# Refining a minibinder against a bacterial luciferase-like domain-containing protein

The target is a bacterial luciferase-like domain-containing protein.

Target sequence: MFYYLTEDRRQAEELLVEVVSPTLGRSVELLRERLLIGTPAECAEKLTRLQAAGVQRVFLWPVEDETSQLVRFHEQVLPQLPS

Starting binder: QKDKILNDAAKEGKLSKEERKEAIKALKEVARFFKRRIKILKKKPKKSPKDKKEIKRAKRKLKKAKRLIKLLKKGKKSGKDDDDFPLIYMINLN

Backbone model:
Amino acid sequence: MFYYLTEDRRQAEELLVEVVSPTLGRSVELLRERLLIGTPAECAEKLTRLQAAGVQRVFLWPVEDETSQLVRFHEQVLPQLPS
Amino acid sequence: QKDKILNDAAKEGKLSKEERKEAIKALKEVARFFKRRIKILKKKPKKSPKDKKEIKRAKRKLKKAKRLIKLLKKGKKSGKDDDDFPLIYMINLN
């Protein structure tokens, strides 16, 4: 599943509208709900819901800025997940 | 709770058979995404410098995904690829 961590809502929407939606051929509304494109807290909440639903494993890849996004995910999302 | 950079786990032979199967499926989705992104960008009648840079990046990502799929299907790989940046991140939620 694609992810991109940002506190800037405009940046998140721009990625959805200009990059991800045209490439996947799915609506922005569907992708905003299903993907991990937003704040670390929003992404952690989505992952927590997946865990509660019995999902055992998730594969994540950043839309762009791969190295910084990996670091940001590890530092800002993983600590918010239940253990 | 366990997290793994898939590139590193694949190189170390530390993925189970099921993890490899799931990772190959995920990498095929990544490859399809970047293949379509290249196609869309190449069809633009006028390409900005940003568009040209994105095509180059997407080609590199597509190539990396294909290499990782080959690695996972064979179960082993030499560490010859020095452009070893994270492409995919595996998270165990259990």
């Amino acid at each position: 599943m694609f992810y991109y961590l940002t506190e800037d809502r405009r940046q998140a929407e721009e990625l959805l509208v200009e990059v991800v939606s045209p490439t996947l051929g799915r609506s922005v509304e569907l992708l905003r709900e299903r993907l991990l494109i937003g704040t670390p807290a929003e992404c952690a909440e989505k992952l927590t819901r997946l865990q509660a639903a019995g999902v055992q494993r998730v594969f994540l890849w950043p839309v762009e800025d791969e190295t910084s996004q990996l670091v940001r995910f590890h530092e800002q999302v993983l600590p918010q997940l239940p253990s | 709770q366990k997290d793994k950079i898939l590139n590193d786990a694949a190189k170390e032979g530390k993925l189970s058979k099921e993890e490899r199967k799931e990772a190959i499926k995920a990498l095929k989705e990544v490859a399809r995404f970047f293949k379509r992104r290249i196609k869309i960008l190449k069809k633009k009648p006028k390409k900005s410098p940003k568009d040209k840079k994105e095509i180059k990046r997407a080609k590199r990502k597509l190539k990396k995904a294909k290499r990782l799929i080959k690695l996972l299907k064979k179960g082993k790989k030499s560490g010859k690829d020095d452009d070893d940046f994270p492409l995919i991140y595996m998270i165990n939620l259990n």

Every structure and outcome here is computed, and none has been confirmed by experiment.

## Round 1: Q1S + E19V

Q1S + E19V leaves predicted binding about level, so the starting design remains the running best. Binder Val19 still rests against target Arg57 but cannot form the glutamate's salt bridge, which suggests that this charge pair is dispensable. Binder position 1 hardly reaches the target either way.

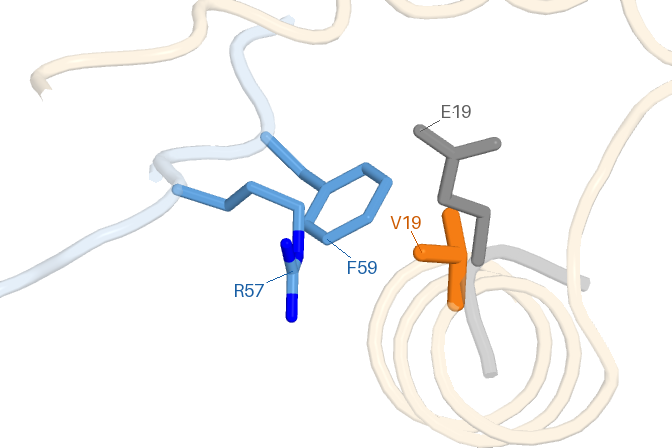
E19V beside target Arg57 and Phe59, with the old side chain gray, the new one orange and target residues blue. Throughout, dashed lines are the polar contacts of just the one model drawn; the text counts only contacts that most of the models share.

## Round 2: E29R + L93I

E29R + L93I comes out behind in the prediction. Binder Arg29 loses a glancing contact with target Trp61. Binder Ile93 keeps the leucine's partners, including target Leu50, Val55 and Val58, while binder Asp3 and Ile91 slip off target Leu78. The branched isoleucine may fit less comfortably, but neither substitution is tested alone.

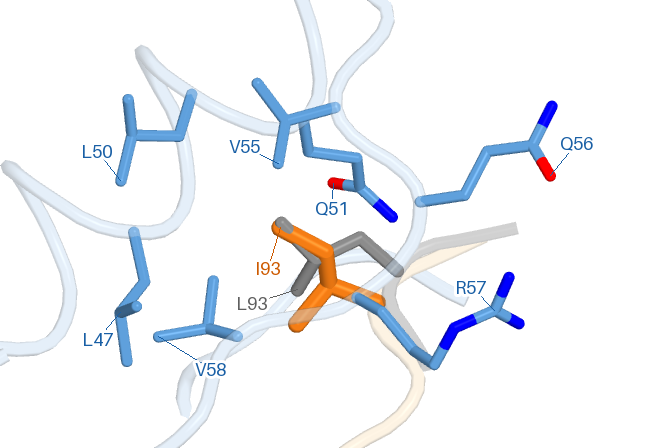
L93I among target Leu50, Gln51, Val55 and Val58.

## Round 3: Q1N + F33L

Q1N + F33L is predicted to diminish binding. Binder Phe33 spans target Phe2, Thr23 and Leu24, whereas leucine reaches only Leu24. Since binder position 1 has little contact to lose, the missing aromatic ring is the likelier cause.

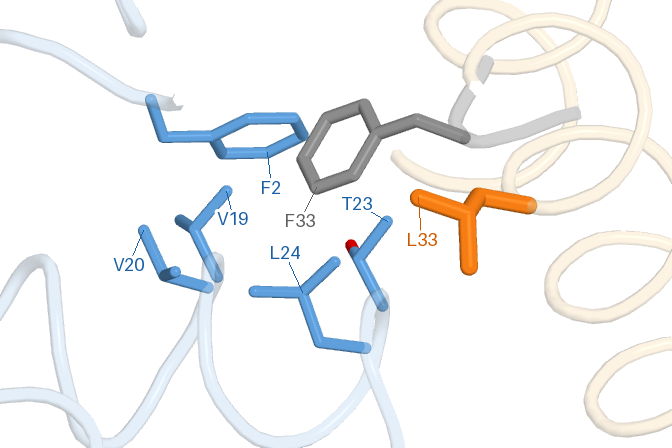
F33L near target Phe2, Thr23 and Leu24.

## Round 4: R37Q + K61R + M90E + L93I

With R37Q + K61R + M90E + L93I, the design falls behind in the prediction. Binder Gln37 only brushes target Val19, against which the arginine packed. Binder Arg61 keeps the salt bridge to target Glu66 but loses the packing, and binder Ile93 retains its partners. Binder Glu90 gains a salt bridge to target Arg57, apparently too little to compensate.

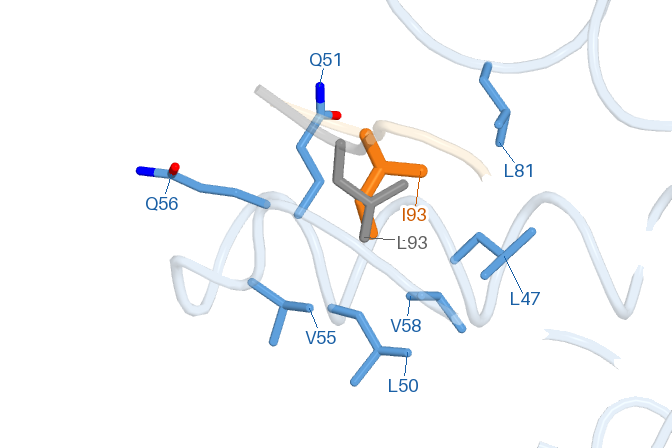
L93I with target Leu50, Gln51, Val55 and Val58.

## Round 5: E19Y + F33Y + P86F + N94T

E19Y + F33Y + P86F + N94T makes little difference to predicted binding. Binder Tyr33 covers the same patch as phenylalanine, consistent with the ring being what matters. Binder Tyr19 leaves target Arg57 and binder Phe86 loses target Leu70, while binder Thr94 settles against target Gln56.

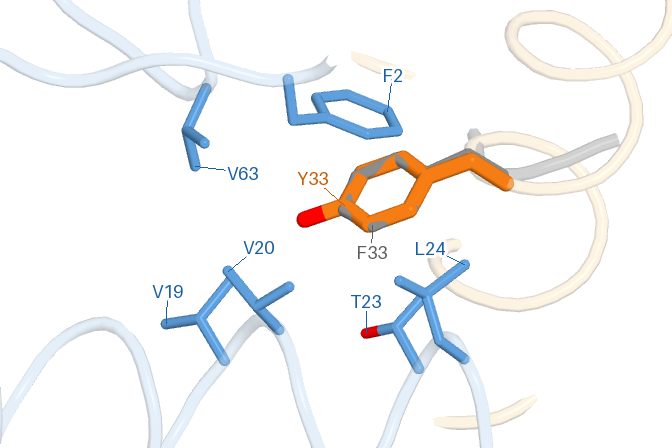
F33Y near target Phe2, Thr23 and Leu24.

## Round 6: I5Y + E19D + R36L + N94A

The prediction for I5Y + E19D + R36L + N94A roughly ties with the running best. Binder Asp19 preserves the salt bridge to target Arg57. Binder Tyr5 loses target Leu70, and binder Leu36 gives up a hydrogen bond to the backbone of target Thr23. A new backbone hydrogen bond from binder Ala94 to target Gln56 may offset these losses.

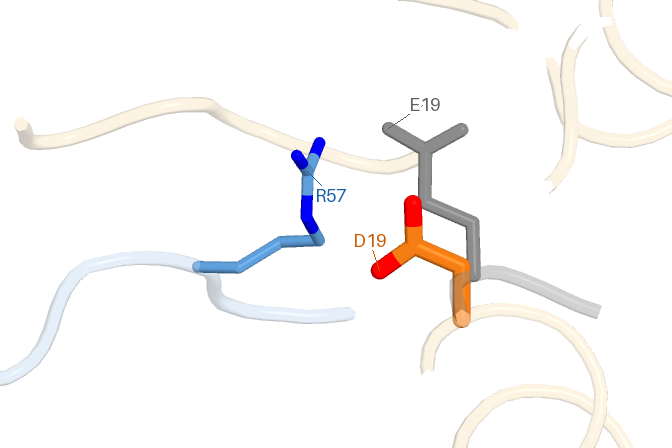
E19D beside target Arg57.

## Round 7: E19V + V30L + K61N + I88V

E19V + V30L + K61N + I88V comes out ahead in the prediction and becomes the running best. The longer Leu30, on the binder's second helix, reaches target Phe2 as well as Trp61. Binder Asn61 replaces the salt bridge to target Glu66 with a hydrogen bond, Val88 stays on target Phe59 and Trp61, and Val19 again packs without a charge pair. Elsewhere, binder Leu6 meets target Phe59. Fuller burial of the target's aromatic rings plausibly helps, though no single substitution can take the credit.

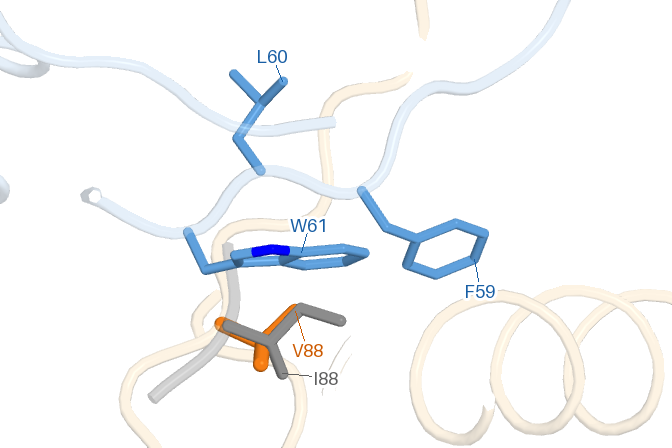
I88V beside target Phe59, Leu60 and Trp61.

## Round 8: L30V + Y89E

L30V + Y89E is predicted to diminish binding relative to the new running best. Binder Val30 keeps both aromatic partners this time. On the binder's second strand, Glu89 retains the backbone hydrogen bond to target Leu60 but loses the tyrosine's packing against target Phe73 and Leu78. A smaller, charged side chain probably suits this hydrophobic groove poorly.

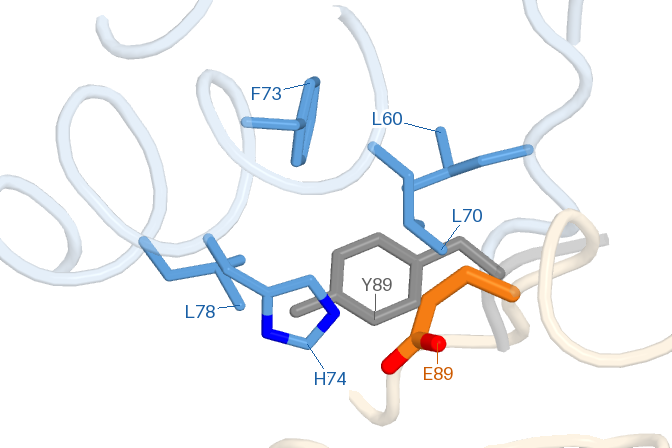
Y89E among target Leu60, Leu70, Phe73, His74 and Leu78.

## Round 9: F33L + R36E + L87V + Y89F

F33L + R36E + L87V + Y89F lands far behind in the prediction, and the binder shifts on the target. Binder Leu33 and Glu36 largely let go of target Thr23, while binder Val87 loses target Leu70. Binder Phe89 lacks the hydroxyl that bonded to target His74 and no longer reaches target Leu78. Weakening separate patches together may explain the size of the drop.

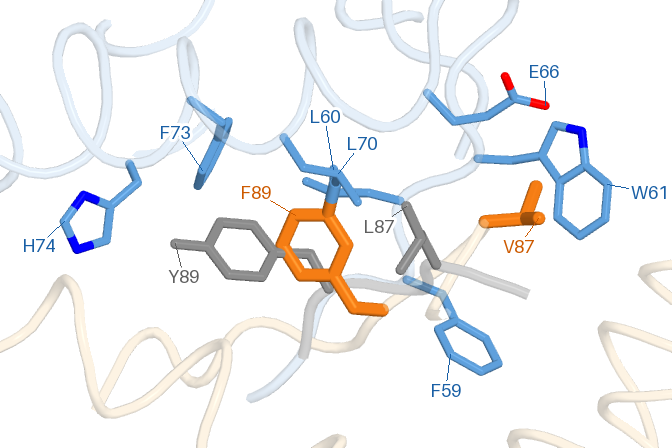
Y89F and L87V near target Leu60, Glu66, Leu70, Phe73 and His74.

## Round 10: V19W + Y89M

Predicted binding diminishes with V19W + Y89M. Binder Trp19 lies against target Arg57 much as valine did. Binder Met89 keeps its backbone hydrogen bond but packs only against target Leu70, suggesting that the groove needs breadth as well as hydrophobicity.

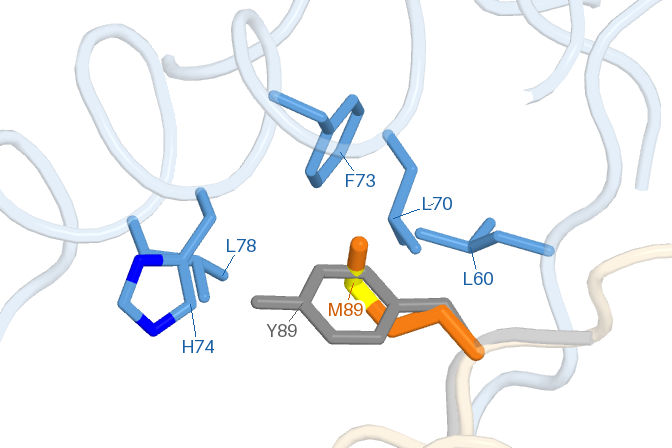
Y89M among target Leu60, Leu70, Phe73, His74 and Leu78.

## Round 11: I40L + L93D

I40L + L93D is predicted to diminish binding sharply, and the binder changes position. Binder Leu40 contacts target Pro22 instead of Thr23. Binder Asp93 loses the leucine's packing around target Leu50 and Val55, along with its backbone hydrogen bonds to target Gln51 and Gln56. The cost of burying a carboxylate in that nonpolar pocket is the likely cause.

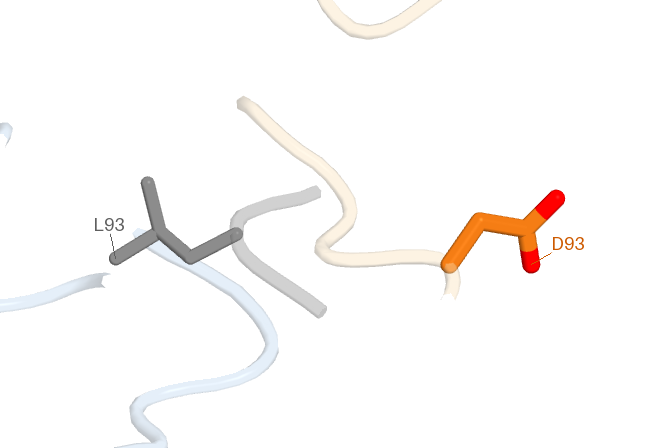
L93D, with the old binder laid onto the new pose and no target residue near enough to draw.

## Round 12: P86L + I91V

P86L + I91V holds predicted binding steady. Binder Leu86 gains target Trp61 as binder Ala26 and Val88 lose it. The shorter binder Val91 gives up target Leu60 and Phe73 but keeps its backbone hydrogen bond to target Val58, which may be the more important contact.

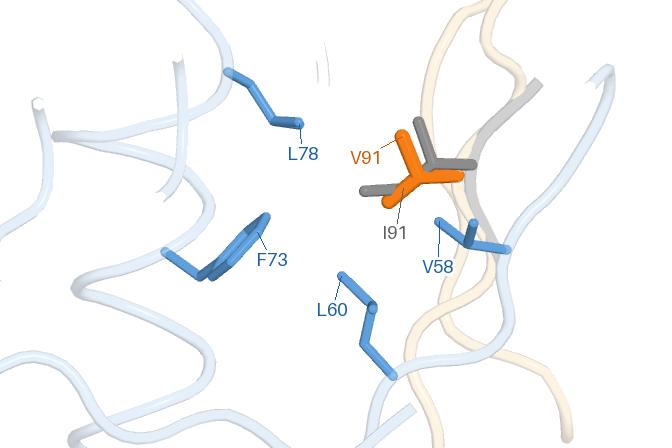
I91V near target Val58, Leu60, Phe73 and Leu78.

## Round 13: D3A + Y89W

D3A + Y89W is predicted to boost binding and is carried forward as the running best. Binder Trp89 spreads across target Tyr3, Leu70, Phe73, His74 and Leu78 while keeping the backbone bond to target Leu60. Binder Ala3 stays against target Leu78. Both positions lose hydrogen bonds to target His74, so the broad indole's packing probably outweighs them, although the alanine may also contribute.

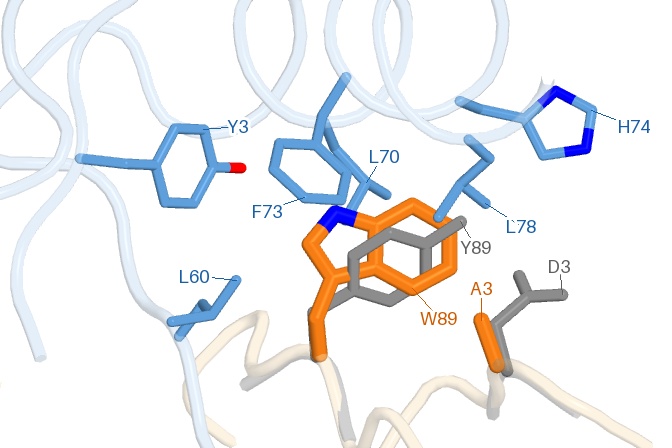
Y89W and D3A with target Tyr3, Leu70, Phe73, His74 and Leu78.

## Round 14: F33Y + I91V

F33Y + I91V stays even with the new running best in the prediction. Binder Tyr33 again preserves the ring's contacts. Binder Val91 trades packing against target Leu60 for Val58 and keeps its backbone bond, so both conservative changes seem tolerated.

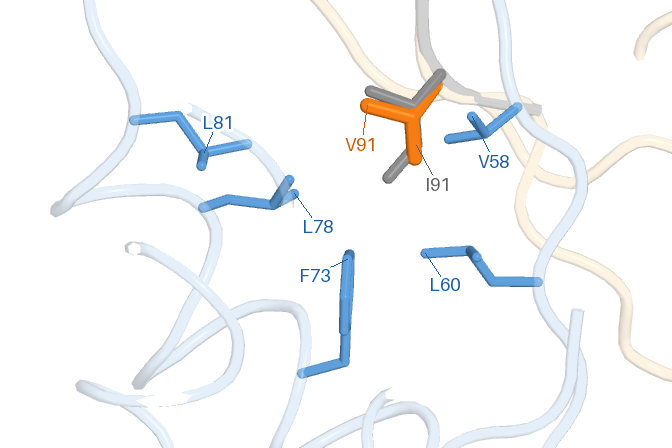
I91V near target Val58, Leu60 and Phe73.

## Round 15: L87A + M90Y

Predicted binding hardly moves with L87A + M90Y. Binder Ala87 still meets target Glu66 and Leu70 and adds Pro62, so this loop position seems to need little bulk. Binder Tyr90 covers target Arg57 and Phe59, as methionine did.

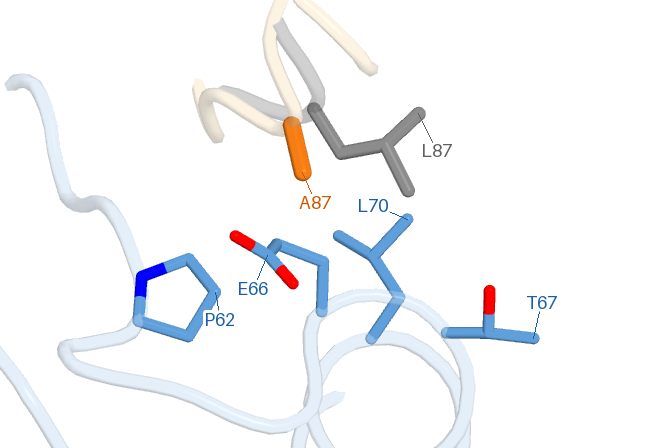
L87A near target Pro62, Glu66 and Leu70.

## Round 16: G79V + L87A

G79V + L87A also draws level in the prediction. Binder loop position 79 has no lasting target contact before or after, and binder Ala87 repeats its contacts from the previous round.

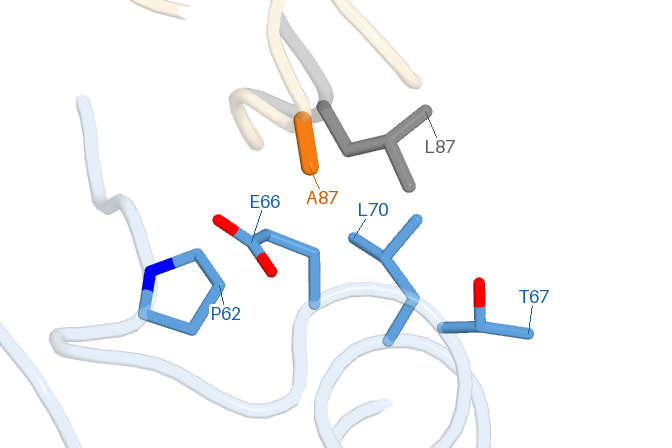
L87A beside target Pro62, Glu66, Thr67 and Leu70.

## Round 17: M90Y + I91V

M90Y + I91V brings no appreciable change in predicted binding. Binder Tyr90 stays on target Arg57 and Phe59, and binder Val91 remains paired with target Val58. Binder Asn92 loses its hydrogen bond to target Arg57 at no evident net cost.

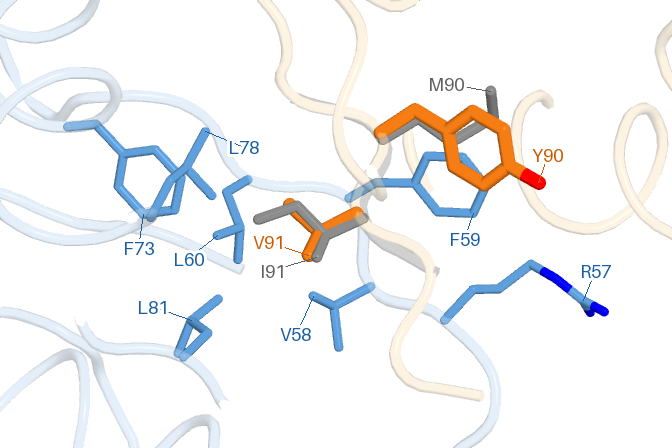
I91V and M90Y with target Arg57, Val58, Phe59 and Phe73.

## Round 18: V19L + R37E

V19L + R37E comes out far behind in the prediction. Binder Leu19 keeps its contact with target Arg57, while binder position 37 moves from target Val19 to Thr23, and binder Asn61 loses its hydrogen bond to target Glu66. The charge reversal near target Glu18 could be unfavorable, but the contacts do not explain so large a drop.

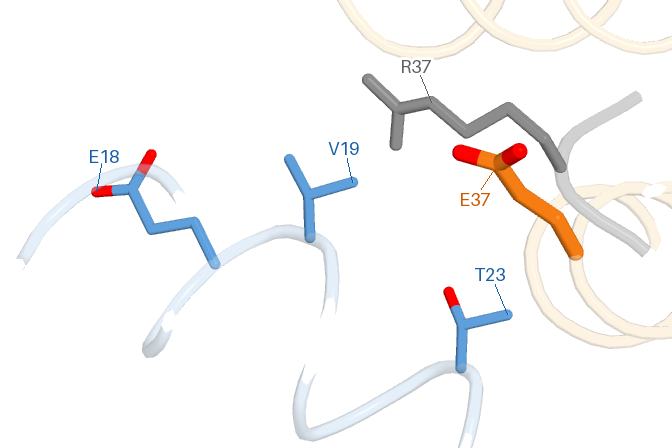
R37E near target Glu18, Val19 and Thr23.

## Round 19: L30E + F33K + R57K + I91L

L30E + F33K + R57K + I91L falls far behind, with no reliable binding arrangement predicted. Previously, binder Leu30 and Phe33 shared target Phe2, binder Arg57 formed a salt bridge with target Glu66, and binder Ile91 paired with target Val58. New contacts cannot be assigned, but charging the helix's hydrophobic face is a plausible cause.

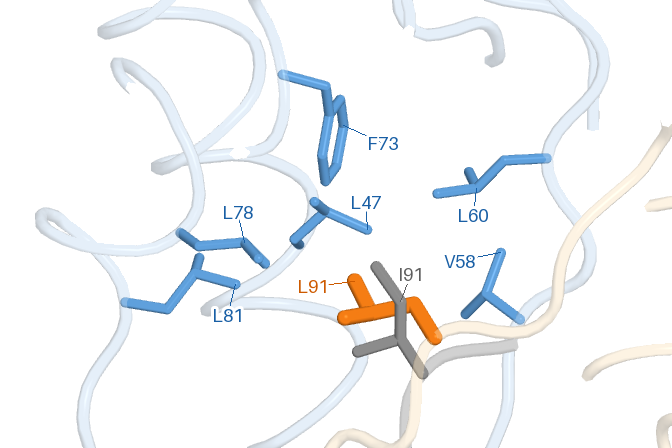
I91L near target Val58, Leu60, Phe73 and Leu78.

## The final design

The overall best is the design from round 13, which carries D3A + E19V + V30L + K61N + I88V + Y89W and comes out far ahead of the start in the prediction.

Final binder: QKAKILNDAAKEGKLSKEVRKEAIKALKELARFFKRRIKILKKKPKKSPKDKKEIKRAKRNLKKAKRLIKLLKKGKKSGKDDDDFPLVWMINLN

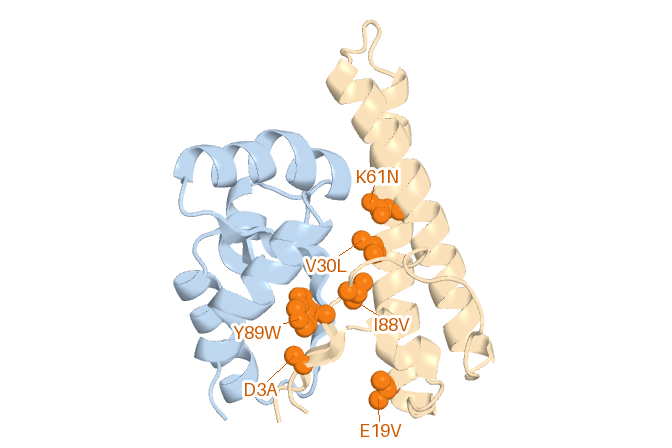
The final complex, with the target pale blue, the binder pale orange and side chains that differ from the start as orange spheres.

## What this target wants from a binder

The predictions favor a binder strand that pairs with the target's backbone at Val58 and Leu60. Binder position 89 does best with a broad aromatic, tryptophan among those tried, against target Tyr3, Leu70, Phe73, His74 and Leu78. Leucine is favored at binder position 93, in the pocket by target Leu50 and Val55.

On the binder's second helix, the predictions favor a hydrophobic residue such as Leu30 against target Phe2 and Trp61, phenylalanine or tyrosine at 33, and arginine at 37. The best design also holds target Glu66 through binder Arg57 and Asn61. Binder positions 87, 90 and 91 tolerate some change in size, and position 19 needs no salt bridge.

The changes to avoid, judging from combined substitutions, are charges at binder positions 30, 33, 89 and 93, smaller side chains at 33 or 89, and glutamate at 36 or 37.